Side-chain edits in a nanobody designed against a Marinilactibacillus DUF2922 protein

The target was a DUF2922 domain-containing protein from Marinilactibacillus, and the sequence used may represent a single domain of it.

Target sequence: MSTTLELRFKTGEGKSKTLGISQPVMGLDSEVVEAAMQKVVDQNMFEKEGVNLFESIKGARYVTRTVDELFETE

The site on the target comprised a helical stretch from Glu31 to Gln43, strand residues including Leu7, Leu19 and Ile21, and loop residues including Met45, Phe46, Lys48 and Phe54. The binder was a nanobody, numbered here sequentially along its chain and not by an antibody scheme.

Starting design: EVQLQASGGGLVQPGGSLRLSCAASGIISDGFLMSWYRQAPGKQREVVATIIFGGIPLYQDSVEGRFTISRDMAKNTVYLQMNSLKPEDTAVYFCNAFDLTRRLGDYWGQGTQVTVSS

All structures and binding effects described here came from computation, not experiment. Each mutant was made from the parent, meaning the best design up to that point, and compared with it.

L58T/L104I was likely, relative to the starting design, to be strongly detrimental to binding. In the parent, CDR2 Leu58 had rested against the target's Leu19, Val40, Phe46 and Phe54, and CDR3 Leu104 against its Ala35. The mutant could not be placed reliably on the target. A short, polar threonine would plausibly fill that hydrophobic patch poorly, but the two edits were not separated. Neither was kept.

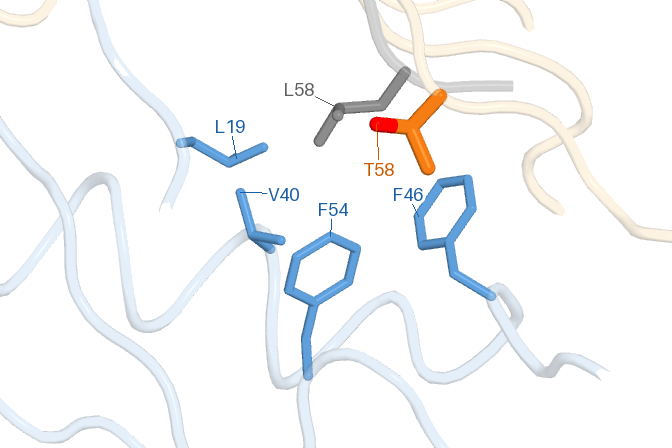
L58T beside target Leu19, Val40, Phe46 and Phe54, with the old side chain gray, the new one orange and target residues blue. Throughout, dashed lines are the polar contacts of just the one model drawn; a bond that most other predictions lack is treated as absent in the text.

For I56G/R103D, predicted binding was much lower. The binder's Ile56 had lain along target strand residues Leu19, Gly20 and Ile21, whereas its Arg103 had no consistent partner. No dependable binding mode emerged. Glycine removed the side chain covering the strand, a likely cost, although the charge reversal at 103 may also have contributed. The parent was retained.

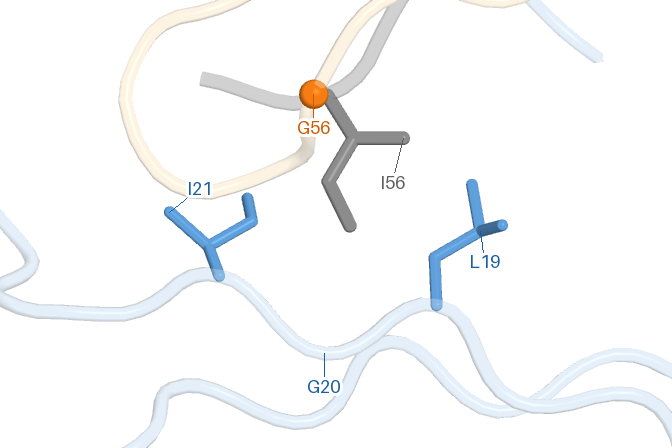
I56G with target Leu19, Gly20 and Ile21, the mutant superposed on the parent's pose.

In the L100N mutant, modelled recognition of the target was improved over the parent. CDR3 Leu100 had touched Ala36 of the target helix. Asparagine instead formed a hydrogen bond to the backbone of target Val32 and lay against Val32 and Ala35. Elsewhere, binder Asp30 gained contact with target Val25, and binder Phe53 with target Leu7. The small amide probably suited this stretch of helix because it could sit close and add a directional bond that leucine could not make. This mutant became the parent.

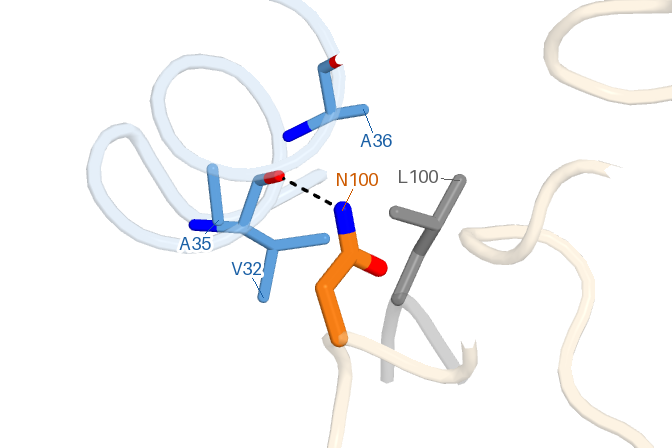
L100N with target Val32, Ala35 and Ala36.

For predicted binding, S35Y/L58Y was very harmful. The binder's Ser35 had been hydrogen bonded to target Gln43, and its Leu58 had occupied the hydrophobic patch around target Phe46. With tyrosine at both positions, the complex could not be modelled with confidence. Either ring might have crowded a close-fitting surface, and both edits were discarded.

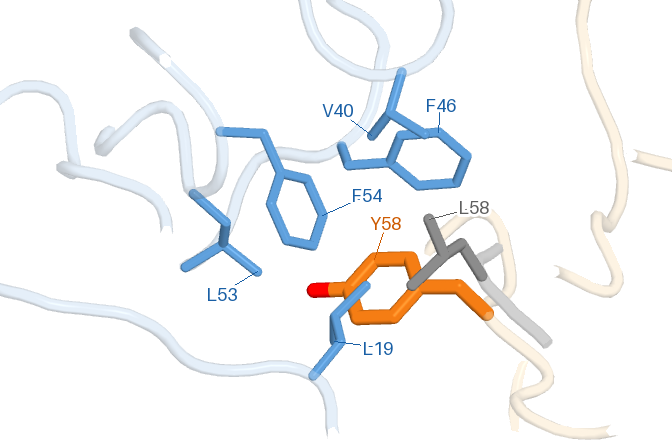
L58Y with target Leu19, Val40, Phe46, Leu53 and Phe54.

T50L was expected to be detrimental to binding relative to the parent. CDR2 Thr50 had formed a hydrogen bond with target Gln43. Leucine gave this up for contact with target Phe46, and the bond from binder Ser35 to Gln43 disappeared as well. The added hydrophobic contact apparently did not compensate for depriving the glutamine amide of polar partners, and Thr50 was kept.

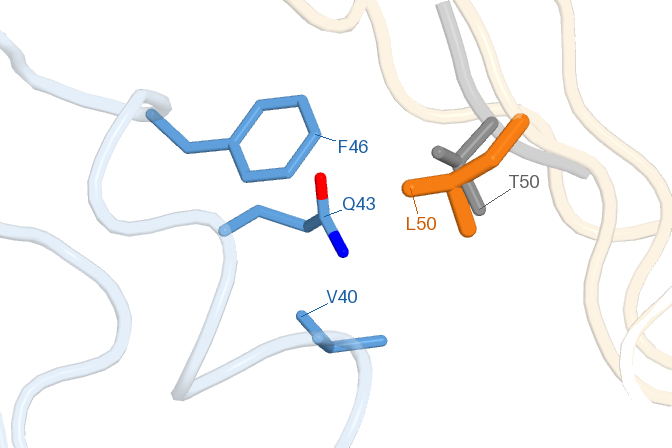
T50L with target Val40, Gln43 and Phe46.

For I52E/D106E, computed binding was far lower. Binder Ile52 had only grazed target Leu7, Leu19, Ile21 and Val40, while CDR3 Asp106 had formed a salt bridge with target Lys39. The mutant had no well-defined placement. A carboxylate among those nonpolar residues seemed the likelier problem, since D106E preserved the charge, but the longer side chain might also have disturbed the salt bridge. Neither edit was adopted.

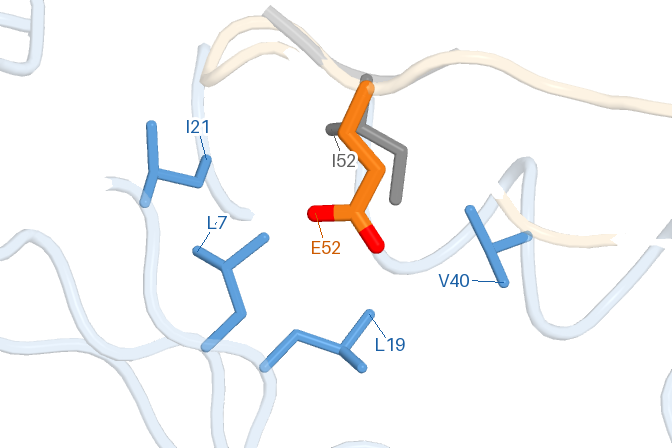
I52E with target Leu7, Leu19, Ile21 and Val40, the mutant superposed on the parent's pose.

In the S35I mutant, predicted recognition was poorer than in the parent. Isoleucine at this CDR1 position leaned on target Lys39 in place of the serine's hydrogen bond to Gln43. In the binder framework, Tyr37 also lost its bond to Gln43 and Val47 its contact with target Phe46. A new bond from binder Asn100 to the backbone of target Glu31 did not offset this. As with T50L, replacing one hydroxyl with a larger hydrophobic group seemed to unsettle its neighbours, so Ser35 stayed.

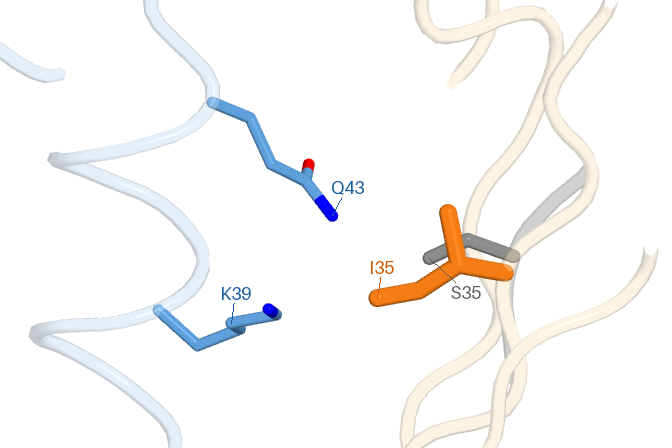
S35I with target Lys39 and Gln43.

For modelled binding, N96R was severely harmful. Asn96, at the base of CDR3, had made only marginal contact with target Lys39, yet with arginine no convincing complex was obtained. A long, positively charged side chain could have repelled the lysine or competed with it for binder Asp106. The edit was rejected.

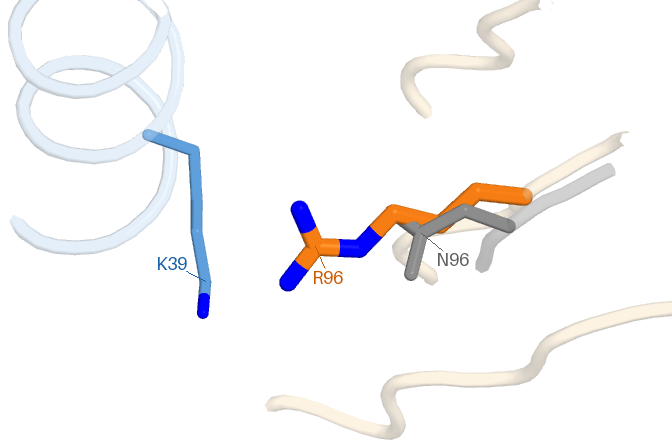
N96R with target Lys39.

L33Y was likely to be highly detrimental to binding compared with the parent. CDR1 Leu33 had lain against target Lys39, and tyrosine kept that contact while also reaching Ala36. The contacts therefore did not explain the result, although a rigid ring may have fitted less comfortably against the helix. Leu33 was retained.

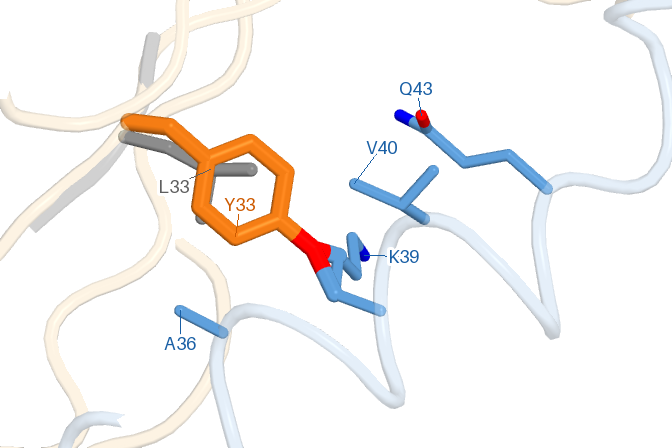
L33Y with target Ala36, Lys39, Val40 and Gln43.

For L33F/N100T, predicted binding was lower. Phenylalanine extended the reach of binder position 33 from target Lys39 to Ala36 and Val40. Threonine at 100 touched Ala36 but lacked the asparagine's backbone bond to Val32 and its contacts with Val32 and Ala35. Binder Glu46 gained contact with target Met45, while binder Ile56 and Phe98 parted from target Gly20 and Ala35, respectively. Either the ring or the missing bond could have been responsible, and the parent was unchanged.

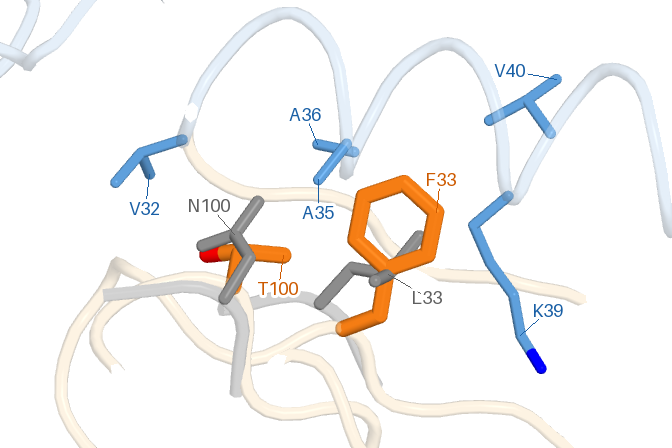
L33F/N100T with target Val32, Ala35, Ala36, Lys39 and Val40.

In the F53M/R103S mutant, computed recognition was improved over the parent. CDR2 Phe53 had contacted target Leu5, Leu7, Ile21, Leu28, Val33 and Ala36, of which methionine retained only Ile21. Binder Arg103 had brushed target Glu31, and serine had no steady partner. The gain was thus not accounted for by the contacts. Flexible methionine may have been easier to accommodate between strand and helix, or losing the arginine may have helped CDR3. Both edits were carried forward.

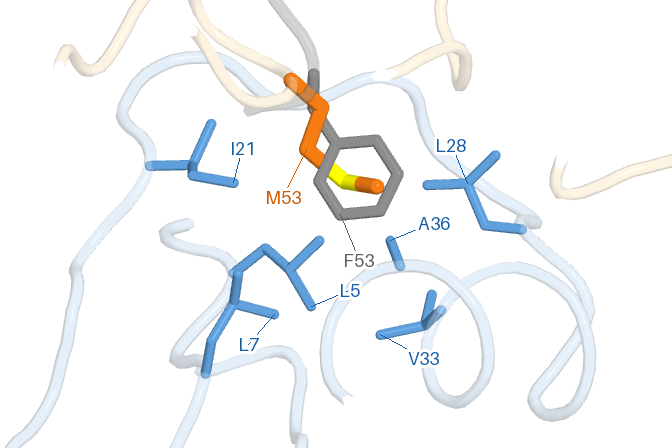
F53M with target Leu5, Leu7, Ile21, Leu28, Val33 and Ala36.

For expected binding, D30T/L58M was markedly harmful. Threonine at binder position 30 lost the aspartate's contact with target Val25. Methionine at 58 still met target Val40, Phe46 and Phe54, but not Leu19. Binder Ile52 and Phe98 gained contacts with target Ile21 and Ala36, respectively, whereas binder Leu33 lost contact with Ala36 and the salt bridge from framework Glu64 to target Lys48 was broken. Branched leucine may have filled the patch better, though D30T could not be excluded as the cause. Both edits were dropped.

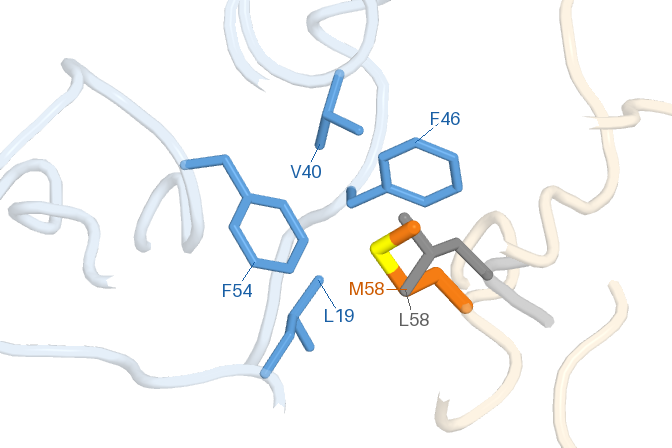
L58M with target Leu19, Val40, Phe46 and Phe54.

S29L/G105T was predicted to be beneficial for binding relative to the parent. Neither binder position, in CDR1 and CDR3 respectively, contacted the target consistently before or after the change. Binder Asp30 actually lost contact with target Val25, and binder Phe98 with target Ala35. The interface offered no direct explanation, although an effect on loop conformation was possible, since threonine restricts a backbone more than glycine does. The pair was incorporated into the parent.

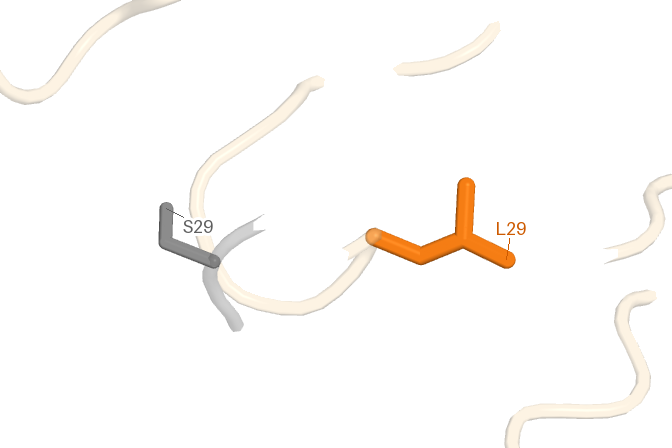
S29L, with the old binder superposed on the new pose and no target residue near enough to be drawn.

For Y59H/F98H, modelled binding was much lower. The histidines largely reproduced the old contacts, with binder position 59 skimming target Phe46 and position 98 lying against target Lys39. However, binder Asn100 lost both its bond to the Val32 backbone and its contact with Ala35 on the target helix, while binder Ile56 gained contact with target Leu19. A smaller, more polar ring at 98 may have supported CDR3 less well, but it was not tested alone. Neither edit was kept.

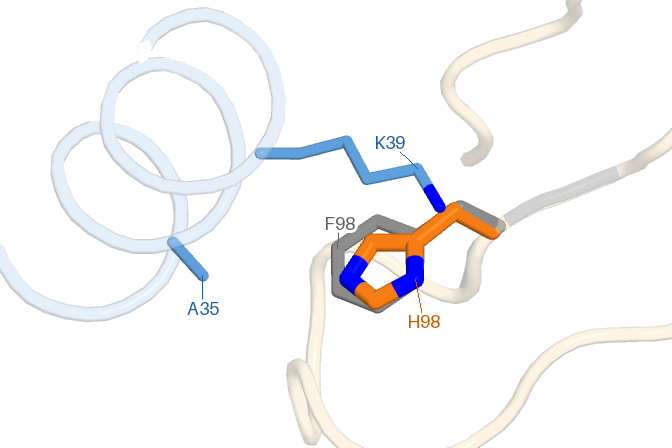
F98H with target Ala35 and Lys39.

In the G54L/F98M mutant, predicted recognition was far poorer than in the parent. CDR2 Gly54 had lain at the edge of contact with target Ile21, and CDR3 Phe98 against target Lys39. The mutant yielded no trustworthy pose. Leucine could have strained a turn that relied on glycine, and methionine lacked a flat face for the lysine side chain. The parent again stood.

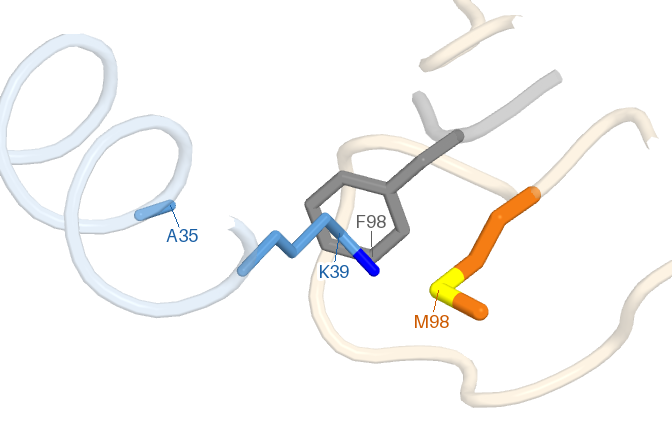
F98M with target Ala35 and Lys39.

For computed binding, G54K was very harmful. Where the binder's glycine had only grazed target Ile21, lysine formed a hydrogen bond to the backbone of target Gln23. Contact with target Ala35 passed from binder Asn100 to Phe98. A large loss despite the new bond suggested that this position needed the small size or backbone freedom of glycine, which would also fit the mutant containing G54L. Gly54 was retained.

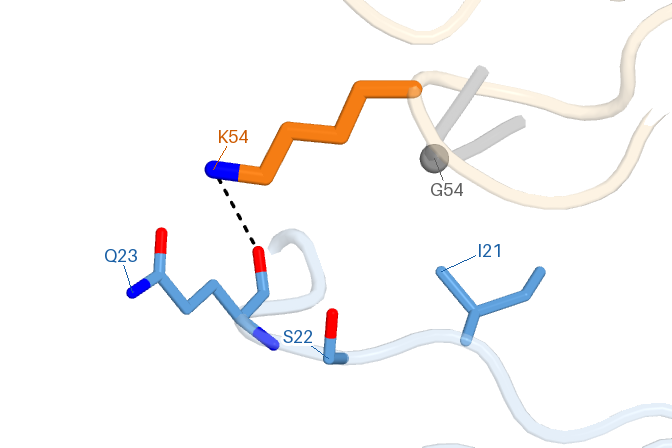
G54K with target Ile21, Ser22 and Gln23.

M53S was likely, relative to the parent, to be strongly detrimental to binding. Binder Met53 had rested on target Ile21, which serine scarcely reached. New contacts from binder Ile56 to target Leu19 and from binder Phe98 to target Ala35 did not make up for it. Since both phenylalanine and methionine had been accommodated here, the position appeared to need a sizeable nonpolar side chain. The edit was not adopted.

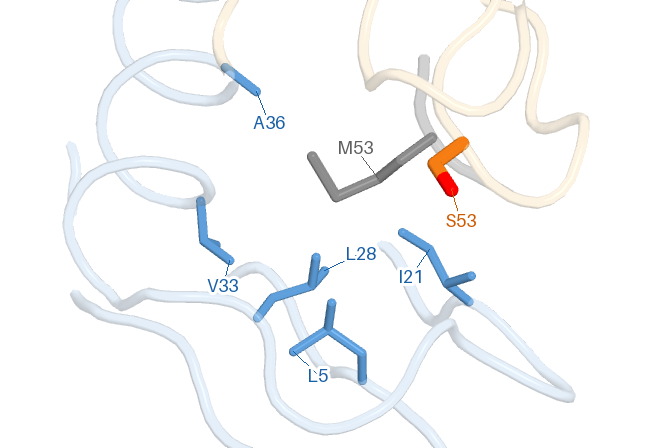
M53S with target Leu5, Ile21, Leu28, Val33 and Ala36.

The best design overall carried S29L/F53M/L100N/R103S/G105T. It was predicted to bind far better than the starting design, and its interface was modelled with moderate confidence.

Final design: EVQLQASGGGLVQPGGSLRLSCAASGIILDGFLMSWYRQAPGKQREVVATIIMGGIPLYQDSVEGRFTISRDMAKNTVYLQMNSLKPEDTAVYFCNAFDNTRSLTDYWGQGTQVTVSS

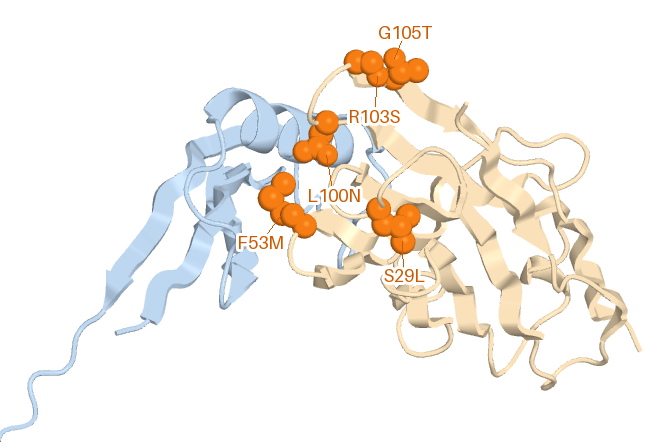
The final complex, with the target pale blue, the binder pale orange and side chains that differ from the start as orange spheres.

Taken together, the predictions favored a binder that met target Gln43 with hydroxyl groups from Ser35, Tyr37 and Thr50, and that flanked target Lys39 with Leu33, Phe98 and the acidic Asp106. A small amide at binder position 100, bonded to the target's Val32 backbone, was the only edit shown to help on its own. The target's nonpolar surface was best matched by Leu58 on the Leu19, Val40, Phe46 and Phe54 patch and by Met53 and Ile56 against Ile21, although the preferences at 56, 58 and 98 rested on paired edits only. Along the target's loop, framework Val47 and Gln60 lay against Met45, and Glu64 paired with Lys48.

The predictions disfavored larger hydrophobic side chains at binder positions 35 and 50, aromatic rings at 33, arginine at 96 near the target's Lys39, a small polar residue at 53 and replacement of Gly54. Additional contacts were not in themselves a sign of better predicted binding, which tended to favor keeping the hydrogen bonds around target Gln43 and side chains of the appropriate size on the surrounding nonpolar surface.